# Mutating a minibinder against protein adenylyltransferase

The target is protein adenylyltransferase.

Target sequence: MDALSLLGKNTDMIKRRFGVVKIGVFGSYARREAGEESDVDVLVEFEKGRSTFDNFMDILFYLEELLGKKVDLITTSGLDRHIRPYVEKEVVWL

Starting binder sequence: MELAANMIIRYFKNKYGDRFERVLRFFVKWLDGLMEEEEDEDSEEYKFFKMLRELFIEYLRARQ

A model of the two together, with the target as the first chain:
């Protein structure tokens, strides 16, 4: 099962467990250009009060276990302003 | 301020074990985001984040 399908099947649990408003994939996986060794670029938006570093690391480690791949996790609030328009245009929200 | 940085490193070691250096690298990126949101480079919050970030980068460099 590919990373997008596996992540998609688990989005409801992720949202409930970690207090996530929305979760999406961008980068090579969103563009369908990913190779087998590509990191998975994931974007999350936390519910108010849930944007903590410990919660961020908990999700990161969960996603890497789930997907069996290295994950590059970014929050919507932490998204670099110079790349934000490009990421927001390409992200596939799940 | 070195005391605060050492306390944070100890916390990560206790909580994340062998993964603490990777966690610390992510925390440096987290501080970058906090500094960007603060915008006022003269604020005490910005100065604190910047100093912590510099101390953690030095800590990580010393372990190579």
């Amino acid at each position: 099962m590919d990373a997008l399908s596996l992540l998609g099947k688990n989005t409801d649990m992720i949202k409930r467990r970690f207090g996530v408003v929305k979760i999406g994939v961008f980068g090579s996986y969103a563009r369908r250009e990913a190779g087998e060794e590509s990191d998975v670029d994931v974007l999350v938006e936390f519910e108010k009060g849930r944007s903590t570093f410990d919660n961020f690391m908990d999700i990161l480690f969960y996603l890497e276990e789930l997907l069996g791949k290295k994950v590059d996790l970014i929050t919507t609030s932490g998204l670099d302003r110079h790349i934000r328009p490009y990421v927001e245009k390409e992200v596939v929200w799940l | 301020m070195e005391l605060a940085a050492n306390m944070i490193i100890r916390y990560f070691k206790n909580k994340y074990g062998d993964r603490f250096e990777r966690v610390l690298r992510f925390f440096v990126k987290w501080l970058d985001g906090l500094m960007e949101e603060e915008e006022d480079e003269d604020s005490e919050e910005y100065k604190f984040f910047k100093m912590l970030r510099e101390l953690f980068i030095e800590y990580l460099r010393a372990r190579q």

All structures and binding outcomes here are computational estimates, and none has been measured.

## 1. E37->D

If we introduce E37->D, what we see is steady predicted binding. In the binder's second helix, E37 only grazes target S77, and the shorter aspartate has no lasting contact. Binder K15 gains a salt bridge to target D58, without evident benefit. The starting design remains the running best.

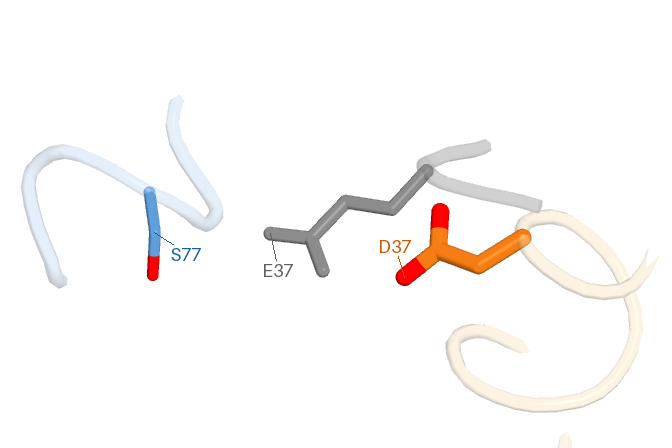
E37->D beside target S77, with the old side chain in gray, the new one in orange and the target in blue. Here and below, any dashes link polar atoms that lie close in one sampled model; the text counts only contacts that most of the models share.

## 2. E37->V

The change is E37->V, and the binder's modelled hold on the target is neither tighter nor looser. Valine gives up the faint contact with target S77, while binder Y11 settles against target D54. The charge at position 37 seems to matter little, and the mutation is not kept.

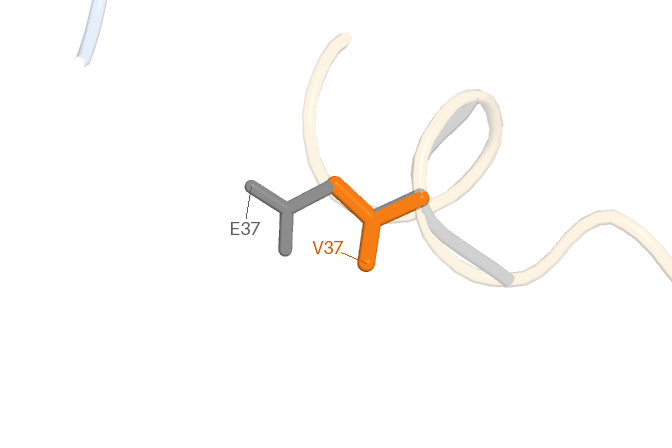
E37->V, with the old binder laid onto the new pose and no target residue near enough to draw.

## 3. E36->K

What E36->K does, basically, is leave predicted binding as it was. Binder E36, in the second helix, sits near target D80, which is also negative. Lysine turns that pairing into a salt bridge, yet brings no gain, perhaps because water screens charges at this spot. The running best keeps E36.

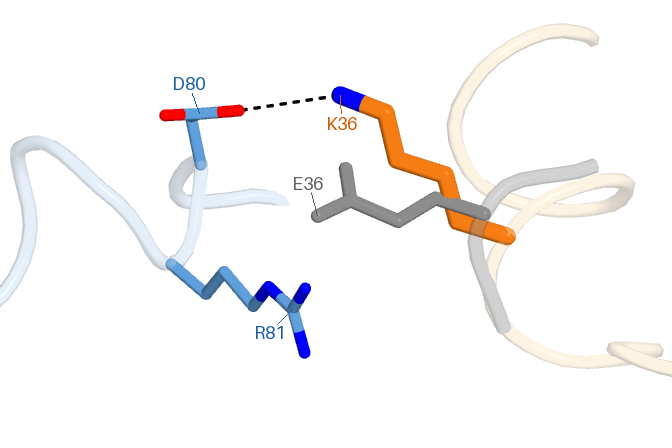
E36->K with target D80 and R81.

## 4. Y16->F

If Y16->F goes ahead, the running best is expected to be matched as a binder. In the binder's first helix, Y16 hydrogen-bonds to target D54 and lies against target M57 and F61. Phenylalanine lacks the hydroxyl and loses the bond, but keeps the ring contacts, while binder Y11 gains packing on target D54. The hydroxyl looks dispensable, though the variant is not adopted.

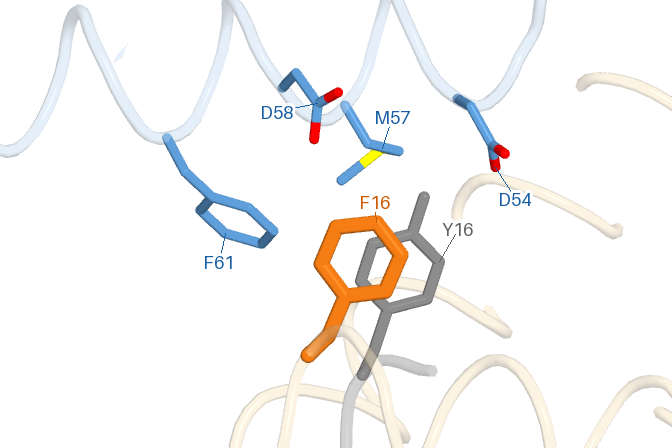
Y16->F with target D54, M57, D58 and F61.

## 5. E37->I

If we introduce E37->I, computed binding holds steady. Like valine, isoleucine loses the light touch on target S77, and binder Y11 again rests against target D54. A larger hydrophobic side chain apparently finds nothing to grip here, and E37 stays.

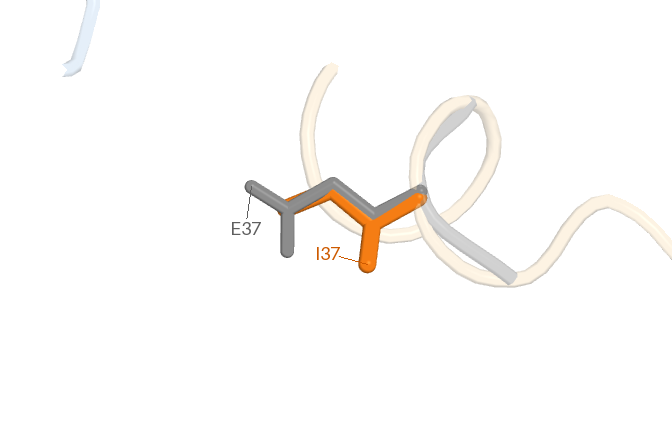
E37->I, with the old binder overlaid on the new pose and no target residue close enough to show.

## 6. F12->E

The change is F12->E, and the predicted hold on the target is far looser. Binder F12, in the first helix, packs against target F53. With glutamate there, the binder cannot be placed reliably, so there are no new contacts to read. A likely cause is the cost of putting a charge against a nonpolar ring. The mutation is dropped.

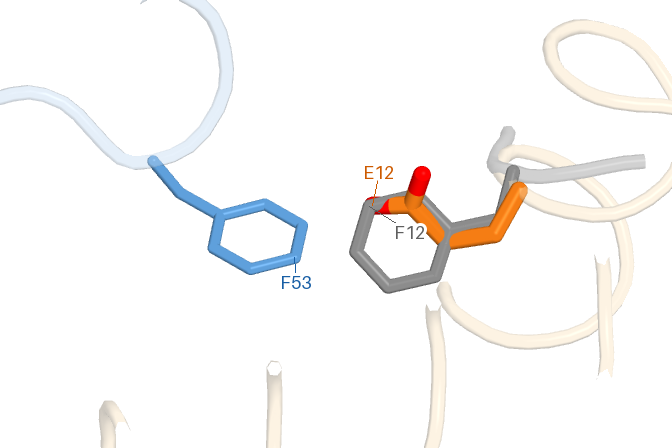
F12->E with target F53.

## 7. Y16->A

What Y16->A does, basically, is reduce predicted binding. Alanine removes both the hydroxyl that bonds to target D54 and the ring that covers target M57 and F61, and the binder's position becomes uncertain. Since phenylalanine is tolerated here, the missing ring is the probable cause. The running best keeps Y16.

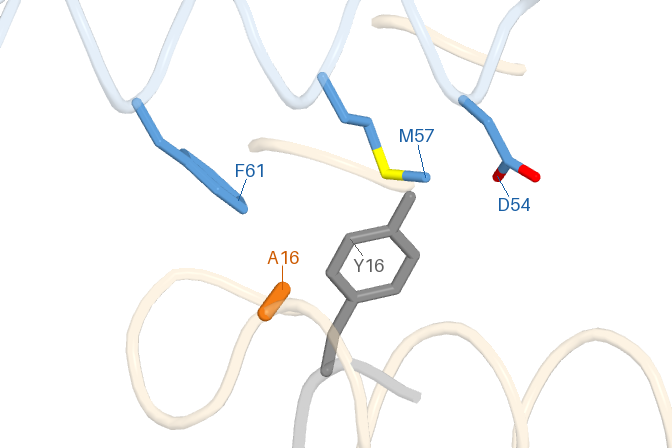
Y16->A with target D54, M57 and F61.

## 8. F26->V

If F26->V goes ahead, the running best is predicted to be outperformed as a binder. In the binder's second helix, F26 meets target F53, F56, M57 and L60, and the smaller valine reaches the same hydrophobic residues. Further along, binder E36 now packs against target D80 and R81 and hydrogen-bonds to the R81 backbone. Less bulk at position 26 may let the helix sit more snugly along the target. This variant becomes the running best.

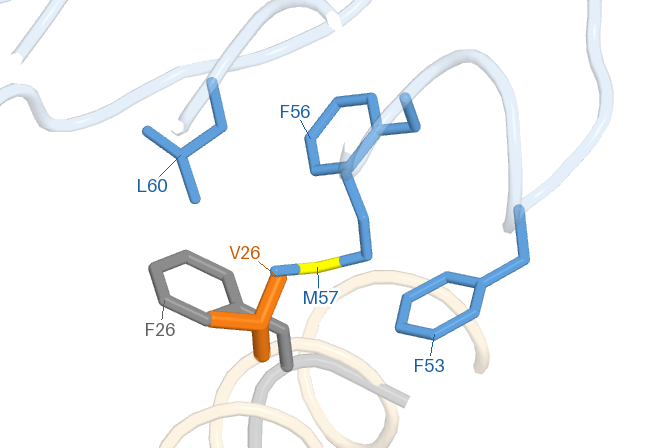
F26->V with target F53, F56, M57 and L60.

## 9. V23->F

If we introduce V23->F, what we see is far looser predicted binding. Binder V23, about a helical turn from V26, nestles among target F53, M57 and F61. The phenylalanine variant yields no trustworthy arrangement of the complex. Both side chains are hydrophobic, so size is the likely problem: a ring may not fit the space that valine fills. V23 stays.

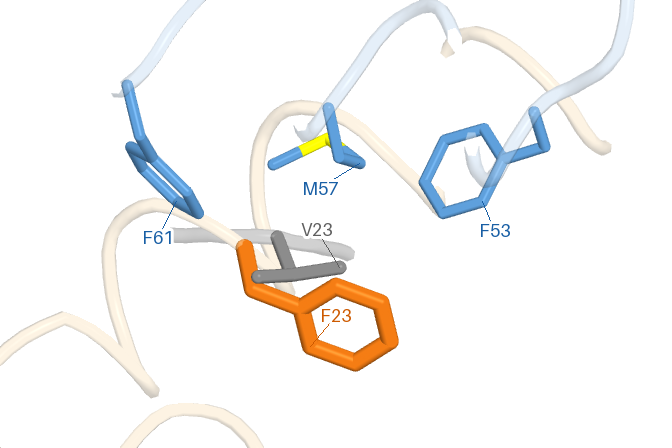
V23->F with target F53, M57 and F61.

## 10. K15->Y

The change is K15->Y, and the computed hold is neither tighter nor looser. Binder K15, in the first helix, forms a salt bridge with target D54, whereas tyrosine finds no stable partner. That bridge appears to contribute little. The running best is unchanged.

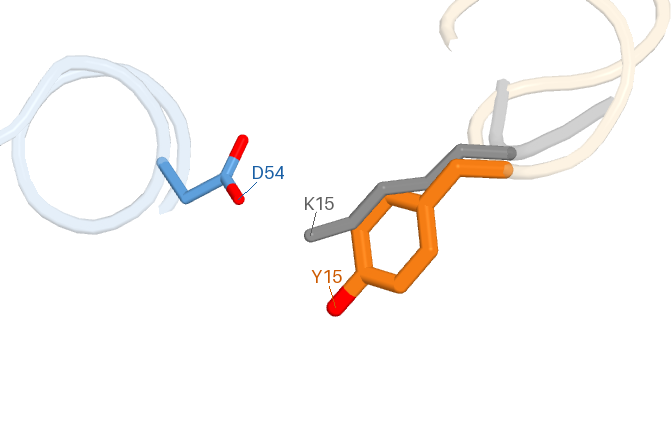
K15->Y with target D54.

## 11. F12->M

What F12->M does is leave modelled binding about where it was. Methionine takes over the packing against target F53, although binder V26 loses its own contact with that ring. Set beside the glutamate result, this suggests that position 12 needs a nonpolar side chain, which need not be aromatic. F12 is retained.

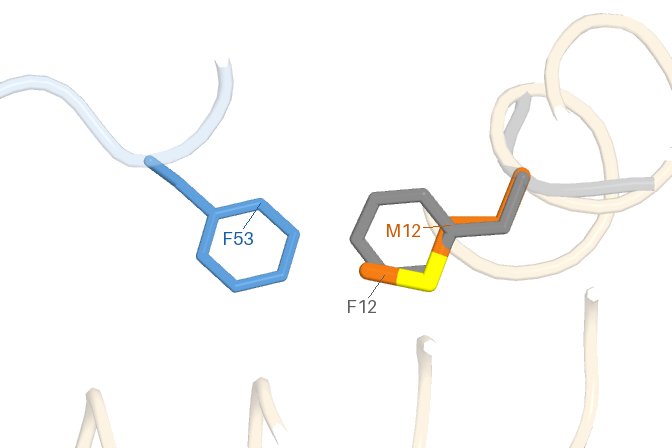
F12->M with target F53.

## 12. R22->V

If R22->V goes ahead, the variant is expected to bind about as well as the running best. Binder R22, in the second helix, makes a salt bridge with target E64, and the short, uncharged valine makes no consistent contact in its place. This charge pair also seems expendable. The mutation is not carried forward.

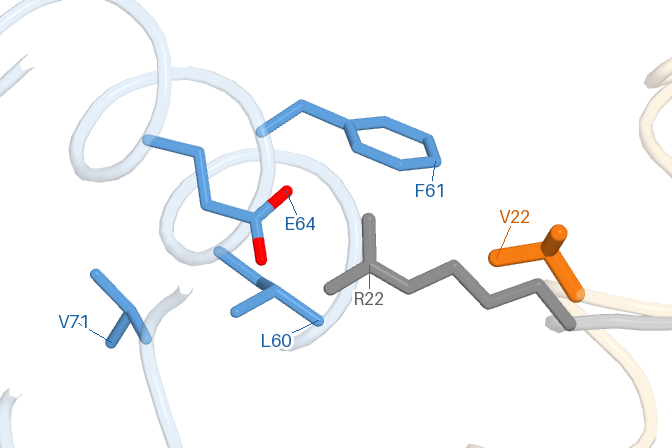
R22->V with target L60, F61, E64 and V71.

## 13. Y11->W

If we introduce Y11->W, predicted binding stays level. In the binder's first helix, Y11 hydrogen-bonds to target D54. Tryptophan loses that bond, and its larger ring gains no lasting contact, which suggests that position 11 bears little of the load. The running best keeps Y11.

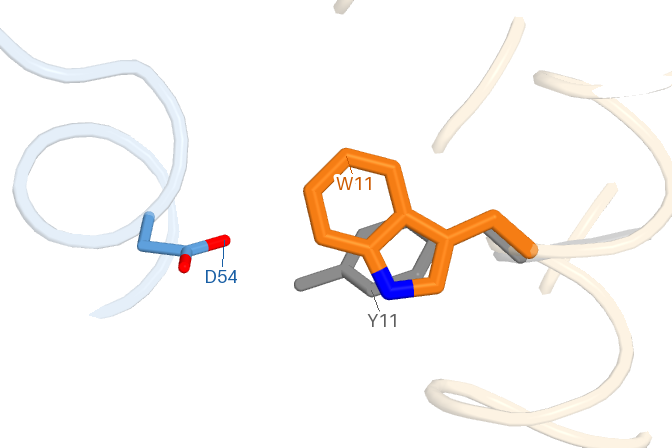
Y11->W with target D54.

## 14. K29->Q

The change is K29->Q, and the predicted hold on the target is much the same. Binder K29, in the second helix, pairs with the charge of target D72. Neutral glutamine instead hydrogen-bonds to the backbone of target L73, and binder Y16 regains a hydrogen bond to target D54 that the running best lacks. The polar contacts may simply trade evenly, and K29 stays.

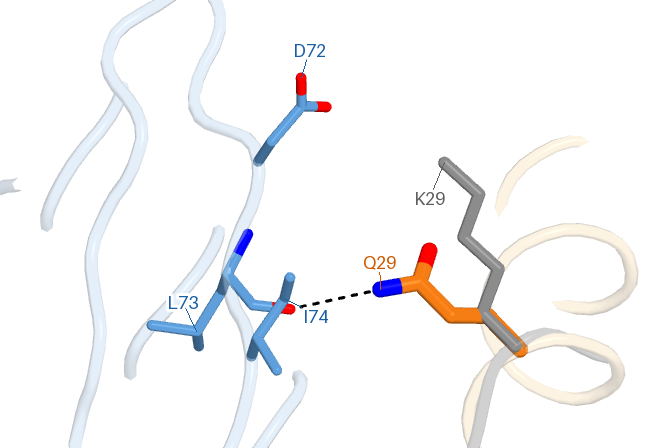
K29->Q with target D72, L73 and I74.

## 15. R22->K

What R22->K does, basically, is leave computed binding as it was. Lysine preserves the positive charge and the salt bridge to target E64, and it also leans on target F61. Contact from such a flexible chain may be worth little. The variant is set aside.

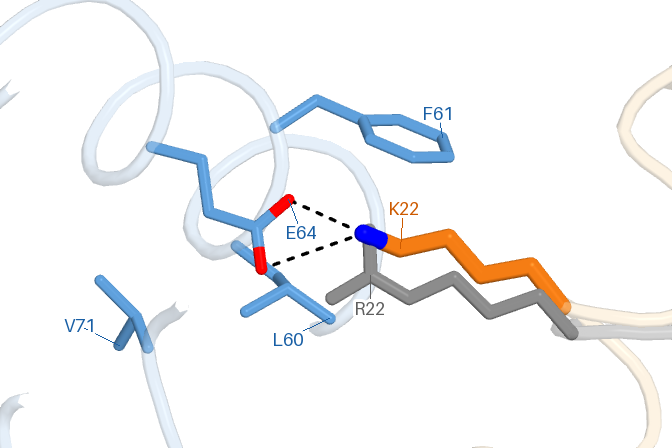
R22->K with target L60, F61, E64 and V71.

## 16. E36->N

If E36->N goes ahead, the running best is expected to be surpassed as a binder. Binder E36 lies against target D80 and R81, with a salt bridge to R81 and a hydrogen bond to its backbone, but it also holds a negative charge close to D80. Asparagine gives up the R81 contacts, stays against D80 without the repulsion, and hydrogen-bonds to the backbone of target G78.

Lysine also removes the repulsion, with no gain in the starting design, so charge relief alone may not be enough. A short, neutral amide that can bond to the backbone plausibly fits this site better. The running best now carries F26->V + E36->N.

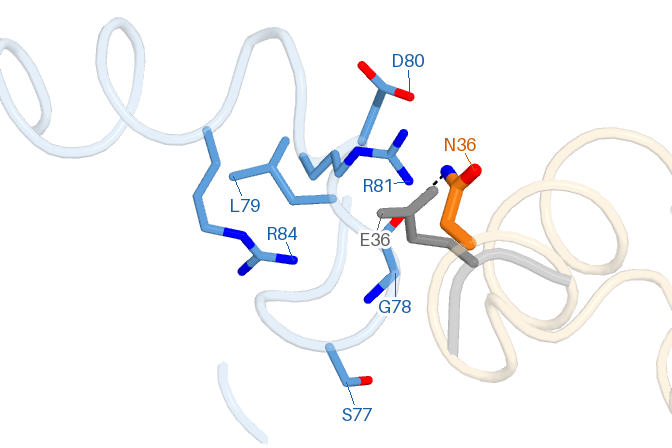
E36->N with target S77, G78, L79, D80, R81 and R84.

## 17. R22->Y

If we introduce R22->Y, what we see is tighter predicted binding. Binder R22 bridges to target E64 but also sits near the positive charge of target K70. Tyrosine removes that like-charge pairing, engages E64 through a hydrogen bond and rests against target F61.

In the earlier variants, neither removing the charge with valine nor touching F61 with lysine helps. The advantage may therefore come from combining a rigid, neutral ring with a hydroxyl that still reaches E64. The mutation joins the running best.

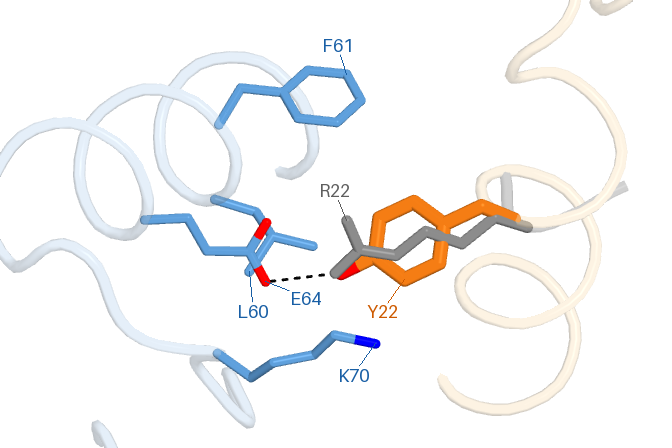
R22->Y with target L60, F61, E64 and K70.

## 18. W30->Y

The change is W30->Y, and the modelled hold is neither tighter nor looser. Binder W30, in the second helix, covers target T52, F53 and F56. The smaller tyrosine loses T52 but still meets F53 and F56, suggesting that the aromatic contacts matter more. W30 is retained.

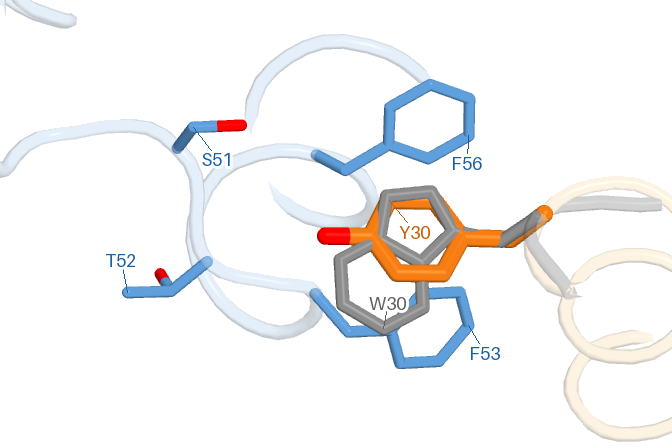
W30->Y with target S51, T52, F53 and F56.

## The final design and what the predictions favor

The overall best design carries R22->Y + F26->V + E36->N and is predicted to bind far better than the starting design.

Final binder sequence: MELAANMIIRYFKNKYGDRFEYVLRVFVKWLDGLMNEEEDEDSEEYKFFKMLRELFIEYLRARQ

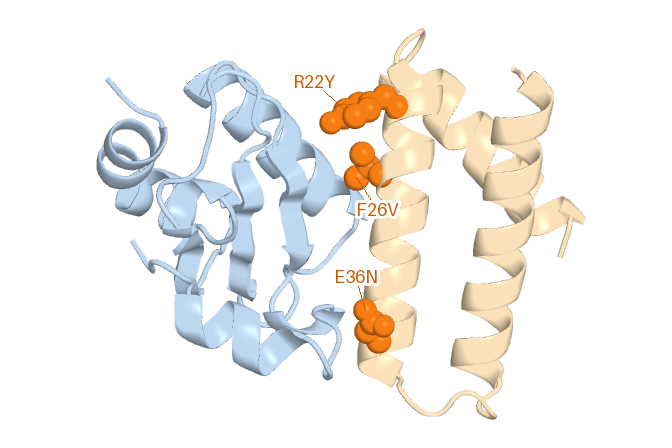
The whole final complex, with the target in pale blue, the binder in pale orange and the side chains that differ from the start as orange spheres.

The predictions favor a binder that covers the target's hydrophobic helical patch of F53, F56, M57, L60 and F61 with side chains of suitable size. At binder positions 23 and 26, compact valine does better than phenylalanine. Around them, the binder is best served by a nonpolar residue at 12 (phenylalanine or methionine) and an aromatic ring at 16, while either tryptophan or tyrosine works at 30. Binder F27 and R19 also touch the patch, but no variant tests them.

Beside the patch, the predictions favor neutral residues that both pack and hydrogen-bond: tyrosine at binder position 22 against target F61 and E64, and asparagine at 36 against target G78 and D80. Binder positions 11, 15, 29 and 37 tolerate the substitutions tried, and adding or removing a salt bridge does little by itself. The changes to avoid, by these predictions, are a negative charge at 12, loss of the ring at 16 and a bulky ring at 23.